User: The target is Exportin-4 from Arabidopsis thaliana.

Target sequence: MYIQINSNPVAAEATILSLHQSPQPYKACRYILENSQVANARFQAAAAIRKSAIREWSFLATDDKGGLISFCLGYVMQHANSSEGYVLSKVSSVAAQLA

Starting nanobody, numbered sequentially along the chain: QVQLQESGGGLVQAGGSLRLSCAASGSTLFINAMGWYRQAPGKEREFVAGILFGGSTDYADSVKGRFTISRDNAKNTVYLQMNSLKPEDTAVYYCAVSKEFNNSNIRRLLAGADYWGQGTQVTVSS

Predicted complex (target, then binder):
Amino acid sequence: MYIQINSNPVAAEATILSLHQSPQPYKACRYILENSQVANARFQAAAAIRKSAIREWSFLATDDKGGLISFCLGYVMQHANSSEGYVLSKVSSVAAQLA
Amino acid sequence: QVQLQESGGGLVQAGGSLRLSCAASGSTLFINAMGWYRQAPGKEREFVAGILFGGSTDYADSVKGRFTISRDNAKNTVYLQMNSLKPEDTAVYYCAVSKEFNNSNIRRLLAGADYWGQGTQVTVSS
């Protein structure tokens, strides 16, 4: 599944659409954010994480809440020099929304 | 909390192979680095191999080419395939897990790991 997201835009789009319907998209979206070469796939992965986290915040384990925030902040810091500010803005909005 | 269960250690003759496994359970949605340290009697604990969620790996020079680390993110499990084992590989092997995302250096993440296994003994006879 994840290999197709990295290199095939059509398969990446189909996988992204299914992620927005998933009840627990975090691991798949993290993989997309870290490995996909398709910018829109990374943006949609961040959007899916944000949507799921807002919906499910009260049900996440405390340790996973901290992990989500740490992941988002670490991602933004590690990619601060990247060319795709709209991806970074979406990822940082996850942490900001939940703070 | 994350709990770690190691398996696969044992006694093996030099030149042989073992595969270590470490399964994480509990709060596993945001595990980043997973890896292995080892400690022989009378020696300092040393880094063996590590892997990030995204697949990037790092190895100690002493094991490079002989050991292969891999992970299954769906099972929250990290594996260490140990080939061409030498008596010098004899040690207790510890699984380590970090939930930190504050840098991309695997050794730095795992040296400060939040969670450690009990260790599994690997003994390589000559």

Every structure and binding outcome here comes from prediction, and none is measured.

For the first trial, characterise the binding outcome of arginine in place of the binder's Phe101, leucine in place of Asn102 and valine in place of Ser104.

Expert: Impaired binding is predicted, so the starting design remains the parent. Phe101 rests against the target's Arg30, Ser70 and Phe71, and its backbone hydrogen-bonds to Gln78, while the other edited residues hardly engage. The variant has no reliable pose, so no single edit can be blamed.

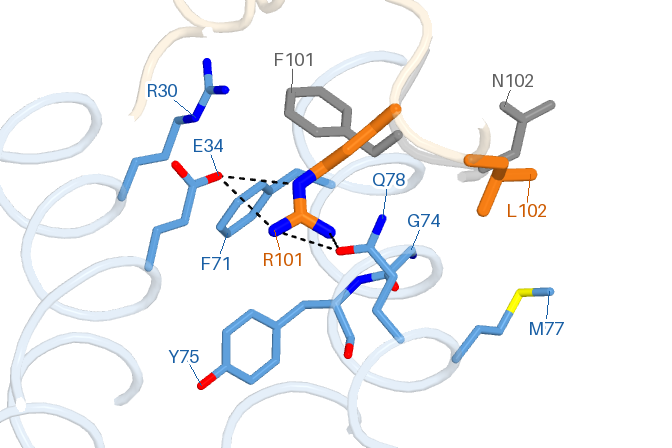
Arginine in place of Phe101 and leucine in place of Asn102 near target Arg30, Phe71 and Gln78, with old side chains gray, new ones orange and target residues blue. These views use one predicted model apiece and draw its polar contacts as dashes; the text counts only contacts that most of the models share.

User: What would you anticipate from aspartate in place of Gly54 and proline in place of Ser104?

Expert: Essentially no predicted change, and the parent stays. Gly54's backbone hydrogen bond to target Glu34 gives way to a negative charge beside that acid, and Pro104 makes no lasting contact. Binder Ser27 switches from packing to hydrogen bonding with target Asp63, which may offset the repulsion.

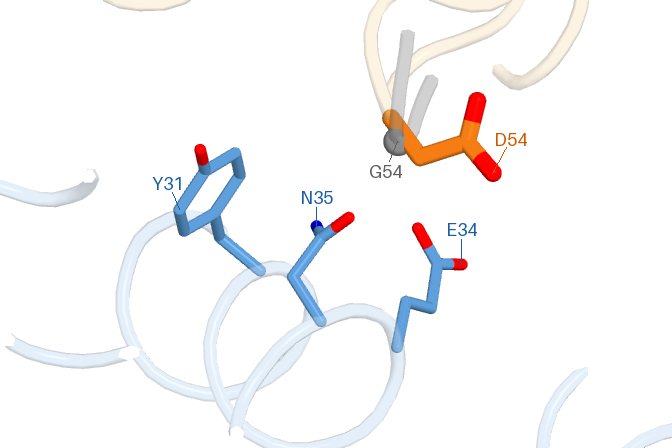
Aspartate in place of Gly54, near target Tyr31, Glu34 and Asn35.

User: Would lysine in place of Leu29 and aspartate in place of Phe101 hurt how this binder sticks?

Expert: Yes, they are predicted to hurt badly. Leu29 lies against target Tyr26 and Asp64, and Phe101 against Phe71. The variant finds no convincing placement, perhaps because charged groups are costly to pull out of water into sites that held hydrophobic side chains.

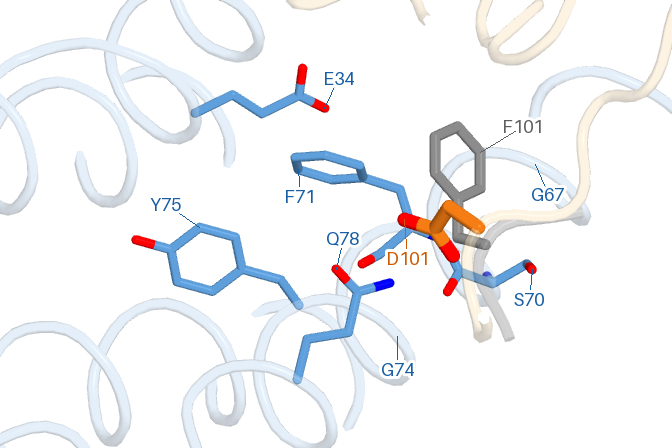
Aspartate in place of Phe101, overlaid on the parent's pose near target Glu34 and Phe71.

User: Characterise the outcome of glycine in place of Ser27, phenylalanine in place of Leu29 and valine in place of Phe30.

Expert: Greatly impaired binding is expected, with no dependable pose. These edits all lie in CDR1, where Phe30 nestles among the target's Tyr26, Arg30, Asp64, Gly67, Leu68 and Phe71. Valine probably cannot fill that space, though the bulkier residue at 29 and the flexible glycine may contribute.

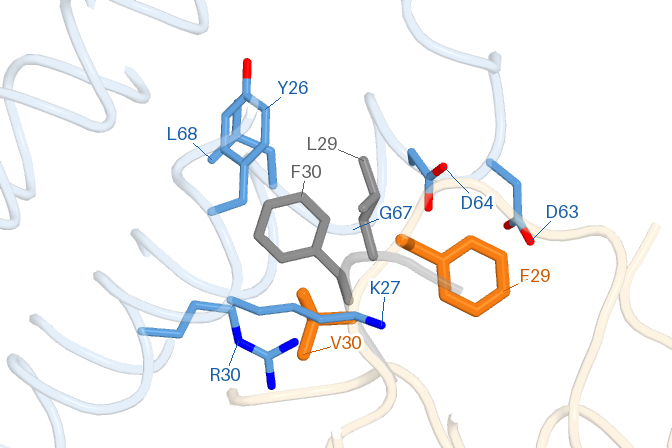
Valine in place of Phe30 and phenylalanine in place of Leu29, overlaid on the parent's pose near target Tyr26, Asp64 and Leu68.

User: What would you expect from tyrosine in place of Ser27, tryptophan in place of Ser104 and phenylalanine in place of Tyr115?

Expert: A steep predicted decline. Ser27 touches target Asp63, and Tyr115 hydrogen-bonds to it. Phenylalanine lacks the hydroxyl for that bond, and the added rings may crowd the interface, but without a credible pose the cause stays open.

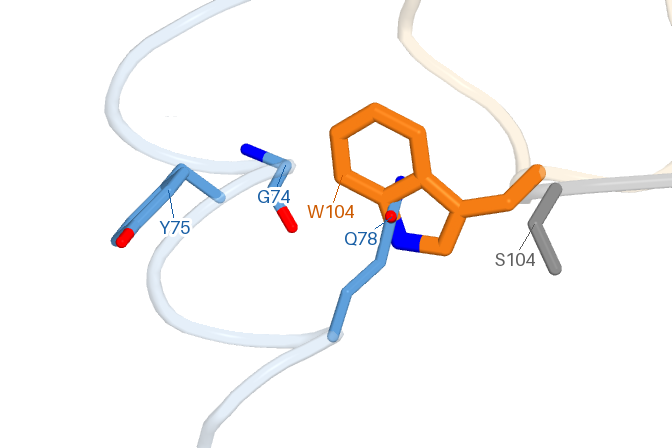
Tryptophan in place of Ser104, overlaid on the parent's pose near target Gly74, Tyr75 and Gln78.

User: Would glutamine in place of Leu29, valine in place of Ile31 and asparagine in place of Glu100 hurt?

Expert: No, they are predicted to help, and this becomes the parent. Gln29 keeps leucine's contacts and adds a hydrogen bond to target Gln24. Val31 retains the backbone bond to target Arg30, and position 100 still only grazes Ser70. New hydrogen bonds also link binder Ser27 to target Asp63, Phe30's backbone to Asp64 and Phe101's backbone to Ser70. Glutamine's amide plausibly contributes, but the edits share the credit.

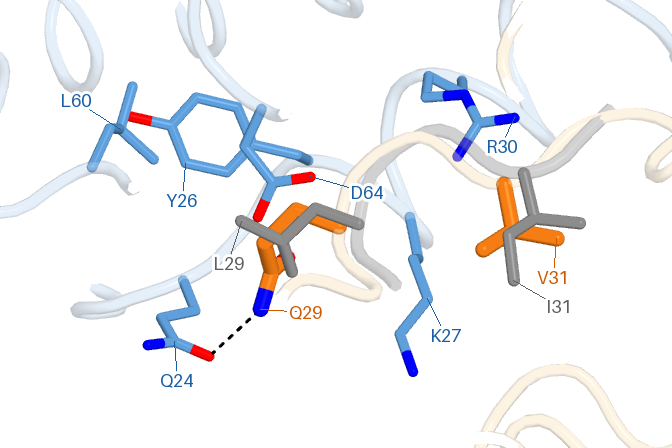
Glutamine in place of Leu29 and valine in place of Ile31, near target Gln24, Tyr26 and Arg30.

User: Characterise the outcome of leucine in place of Gln29, tyrosine in place of Lys99 and leucine in place of Asn102.

Expert: Weaker predicted binding. Leu29 gives up the bond to target Gln24. Tyr99 leans on target Asp63 and Gly67 but cannot replace lysine's salt bridges to Asp63 and Asp64. Leu102 reaches target Leu73, apparently too little to repay the polar losses.

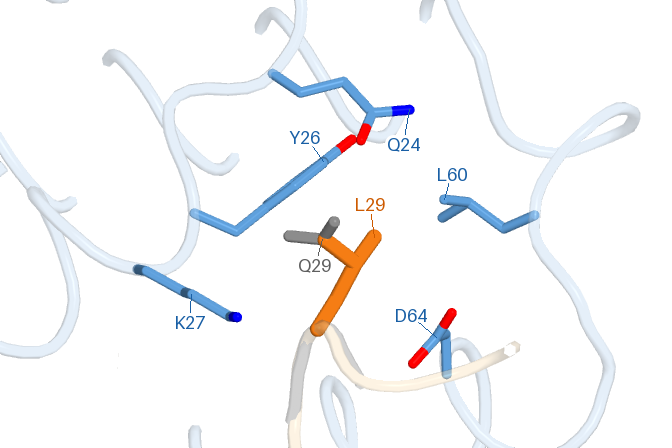
Leucine in place of Gln29, near target Gln24, Tyr26 and Asp64.

User: What would you anticipate from tyrosine in place of Lys99 and proline in place of Ser104?

Expert: A predicted decline. Position 104 has no persistent contact before or after, whereas Tyr99 again trades the salt bridges for packing, and binder Ser27 loses its bond to target Asp63. This suggests that the acidic patch prefers lysine to a neutral ring.

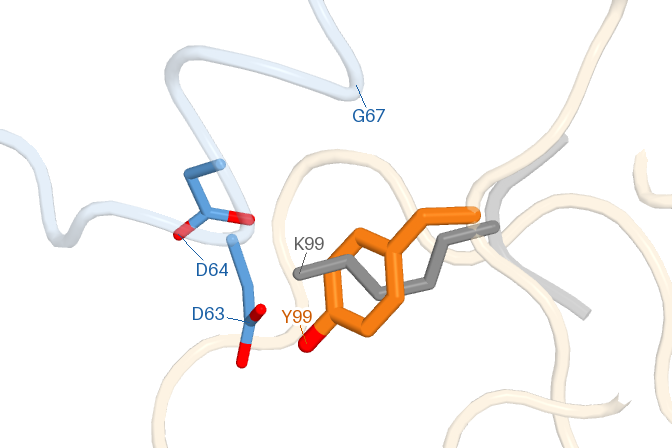
Tyrosine in place of Lys99, near target Asp63, Asp64 and Gly67.

User: Would aspartate in place of Thr28, histidine in place of Gln29 and tryptophan in place of Tyr115 hurt?

Expert: Yes, severely, according to the prediction, which settles on no clear pose. Thr28 skirts target Lys27 and Asp64, so aspartate might be repelled by the latter. The other edits could disturb Gln29's bond to target Gln24 and Tyr115's to Asp63.

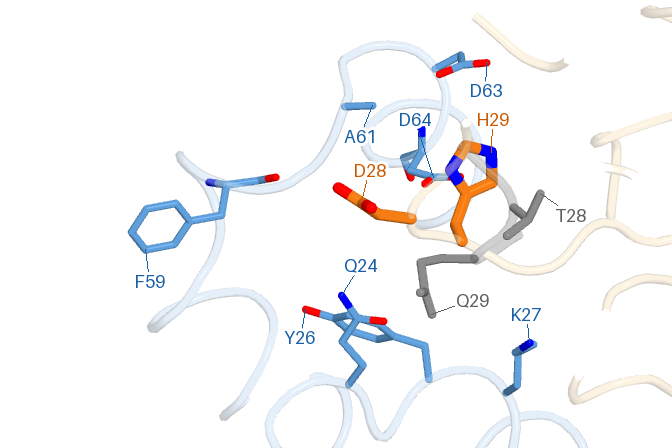
Histidine in place of Gln29 and aspartate in place of Thr28, overlaid on the parent's pose near target Gln24, Lys27 and Asp64.

User: Characterise the outcome of arginine in place of Thr28 and glycine in place of Lys99.

Expert: Much poorer binding is predicted, with no trustworthy placement. Glycine removes the side chain that pairs with target Asp63 and Asp64 and may loosen CDR3. Arginine could also be at fault, since it brings bulk and positive charge near target Lys27.

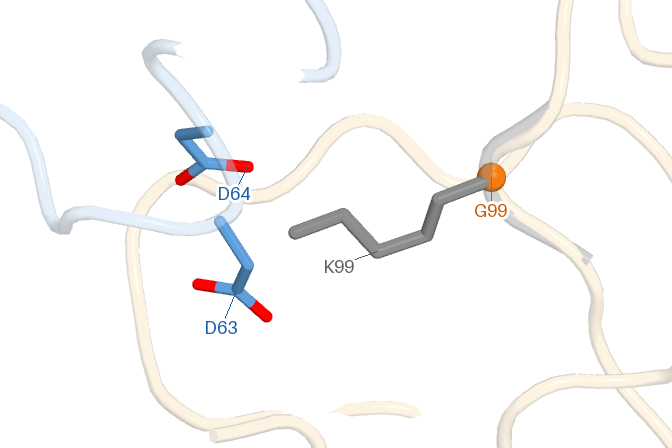
Glycine in place of Lys99, overlaid on the parent's pose near target Asp63 and Asp64.

User: If you tried arginine in place of Phe101 alone, what would you anticipate?

Expert: A predicted improvement, which makes it the parent. Phenylalanine lies against target Arg30, Ser70 and Phe71. Arginine keeps the Phe71 contact and the backbone bond to Ser70, while adding a salt bridge to Glu34 and a hydrogen bond to Gln78. Its long stem and charged tip seem to suit an aromatic surface with a polar rim. Elsewhere, the backbones of binder Gly54 and Ala74 gain bonds to target Asn35 and Lys27, though Phe30 leaves target Phe71.

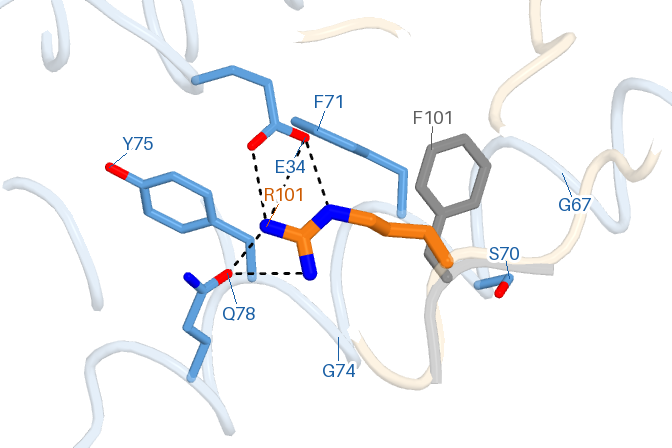
Arginine in place of Phe101, near target Glu34, Phe71 and Gln78.

User: Would leucine in place of Asn102 hurt?

Expert: No, the prediction shows no real effect, and the parent stays. Asparagine only brushes target Ser70 and Gly74, whereas leucine settles against Ser70 and Leu73, and binder Arg101 gains contact with target Gly74. The contacts don't explain why this brings no benefit.

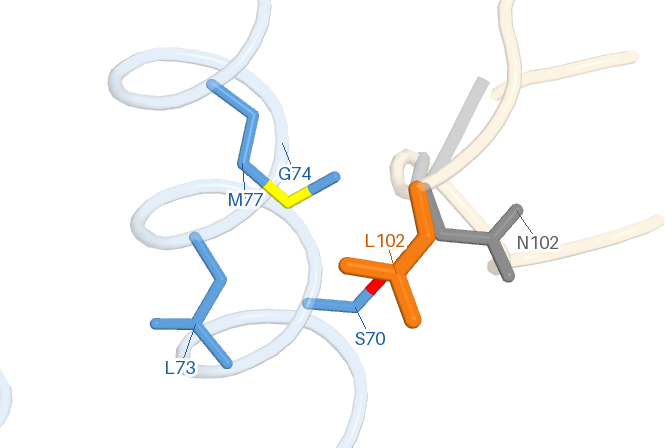
Leucine in place of Asn102, near target Ser70, Leu73 and Gly74.

User: Characterise the outcome of arginine in place of Lys99.

Expert: Greatly impaired binding is predicted. Arginine still touches target Asp63, but the salt bridges to Asp63 and Asp64 vanish, as do hydrogen bonds from binder Ser27, Phe30 and Ala74. Positive charge alone seems insufficient: lysine's compact tip may fit where arginine's broad, flat one cannot.

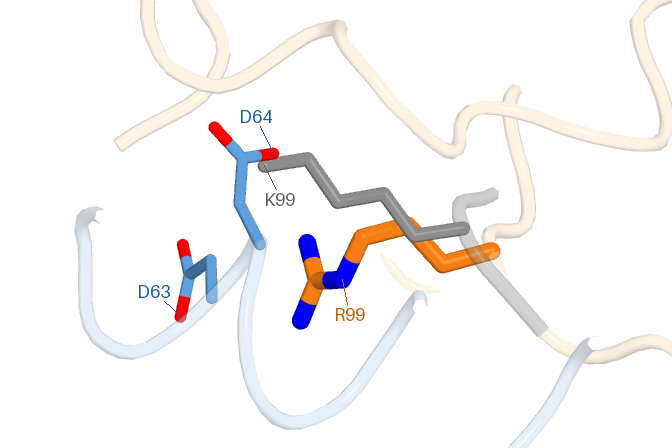
Arginine in place of Lys99, near target Asp63 and Asp64.

User: What would you expect from leucine in place of Gln29, valine in place of Asn100 and phenylalanine in place of Arg101?

Expert: A large predicted decline. Leu29 loses the hydrogen bond to target Gln24, Val100 loses the one asparagine now makes to Ser70, and Phe101 loses the links to Glu34 and Gln78. Some packing returns, but hydrophobic contact appears a poor substitute for these polar interactions taken together.

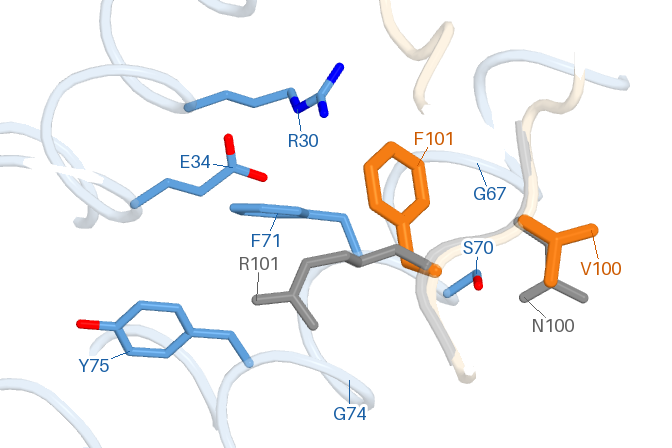
Phenylalanine in place of Arg101 and valine in place of Asn100, near target Glu34, Ser70 and Phe71.

User: Would asparagine in place of Ser27, tyrosine in place of Phe30 and histidine in place of Arg101 hurt?

Expert: Yes, they are expected to hurt greatly, and no firm pose emerges. Tyrosine may push a hydroxyl into Phe30's snug site by target Gly67 and Leu68. Asparagine could upset Ser27's bond to target Asp63, and histidine is unlikely to keep the Glu34 salt bridge. This trial cannot separate those possibilities.

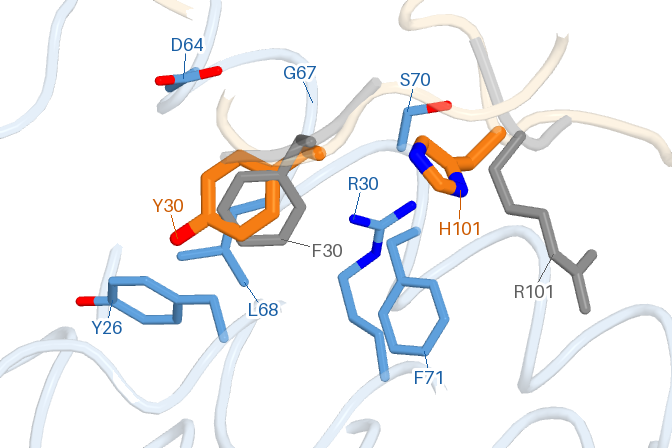
Histidine in place of Arg101 and tyrosine in place of Phe30, overlaid on the parent's pose near target Arg30, Leu68 and Phe71.

User: Characterise the outcome of leucine in place of Asn102 and valine in place of Ser104.

Expert: Improved binding is predicted, and this becomes the parent. Leu102 sits against target Ser70, which asparagine only skims. Val104 lightly meets target Gln78, where serine has no stable contact, and Lys99's backbone gains a bond to Ser70. Since leucine alone is neutral, valine seems to tip the balance, though its faint contact hardly explains how.

These same edits, together with Arg101, fare worse in the first trial. Their value therefore appears to depend on the intervening edits at binder positions 29, 31 and 100.

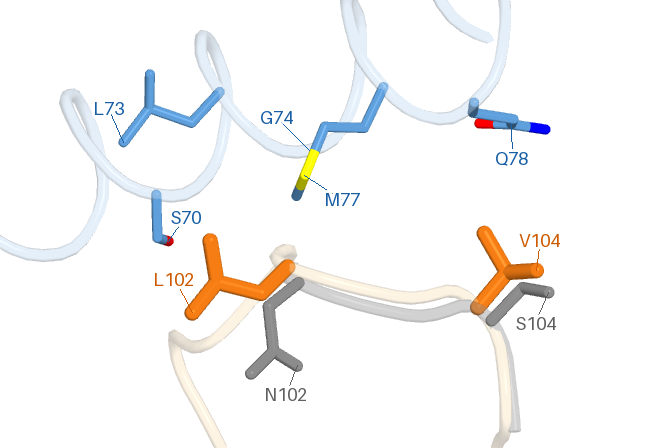
Leucine in place of Asn102 and valine in place of Ser104, near target Ser70, Leu73 and Gln78.

User: If you tried histidine in place of Arg101 alone, what would you anticipate?

Expert: A sharp predicted decline. Histidine hydrogen-bonds to target Arg30 and Ser70 and stays against Phe71, but loses Glu34 and Gln78, probably because it is shorter and mostly uncharged. Binder Gln29 and Phe30 also lose their backbone bonds to target Asp64, so the disturbance extends to CDR1.

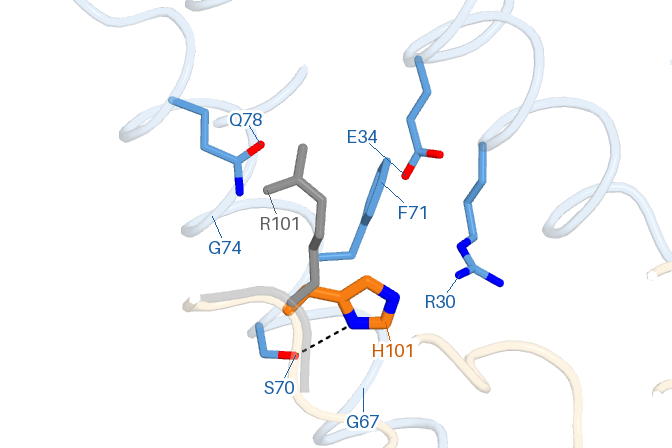
Histidine in place of Arg101, near target Arg30, Glu34, Ser70 and Gln78.

User: Which design comes out best overall?

Expert: The one carrying Gln29, Val31, Asn100, Arg101, Leu102 and Val104. It is predicted to bind far better than the start, although its modelled interface is only moderately certain.

Final sequence: QVQLQESGGGLVQAGGSLRLSCAASGSTQFVNAMGWYRQAPGKEREFVAGILFGGSTDYADSVKGRFTISRDNAKNTVYLQMNSLKPEDTAVYYCAVSKNRLNVNIRRLLAGADYWGQGTQVTVSS

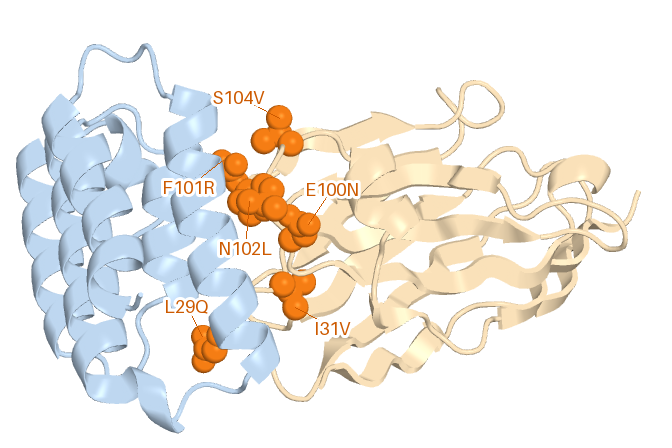
The final complex, with the target pale blue, the binder pale orange and side chains that differ from the start as orange spheres.

User: What does this target want from a binder?

Expert: The predictions favor precisely placed positive charges in CDR3: lysine at 99 for the target's Asp63 and Asp64, and, in this background, arginine at 101 to lie along Phe71 and reach Glu34 and Gln78. Single edits support both choices.

In CDR1, where the evidence comes from combined edits, they favor a small hydrogen-bonding residue at 27, glutamine at 29 to reach target Gln24, and phenylalanine at 30 between target Tyr26 and Leu68. Binder Phe53 adds packing against target Lys27, Arg30 and Tyr31, while binder Tyr115 offers a hydroxyl to Asp63. At the edge, hydrophobic Leu102 and Val104 are favored together once the other edits are present.

The predictions argue against replacing Lys99, even with arginine, against shortening Arg101, and against combinations that swap these polar contacts for hydrophobic ones or reshape Phe30 and its neighbors.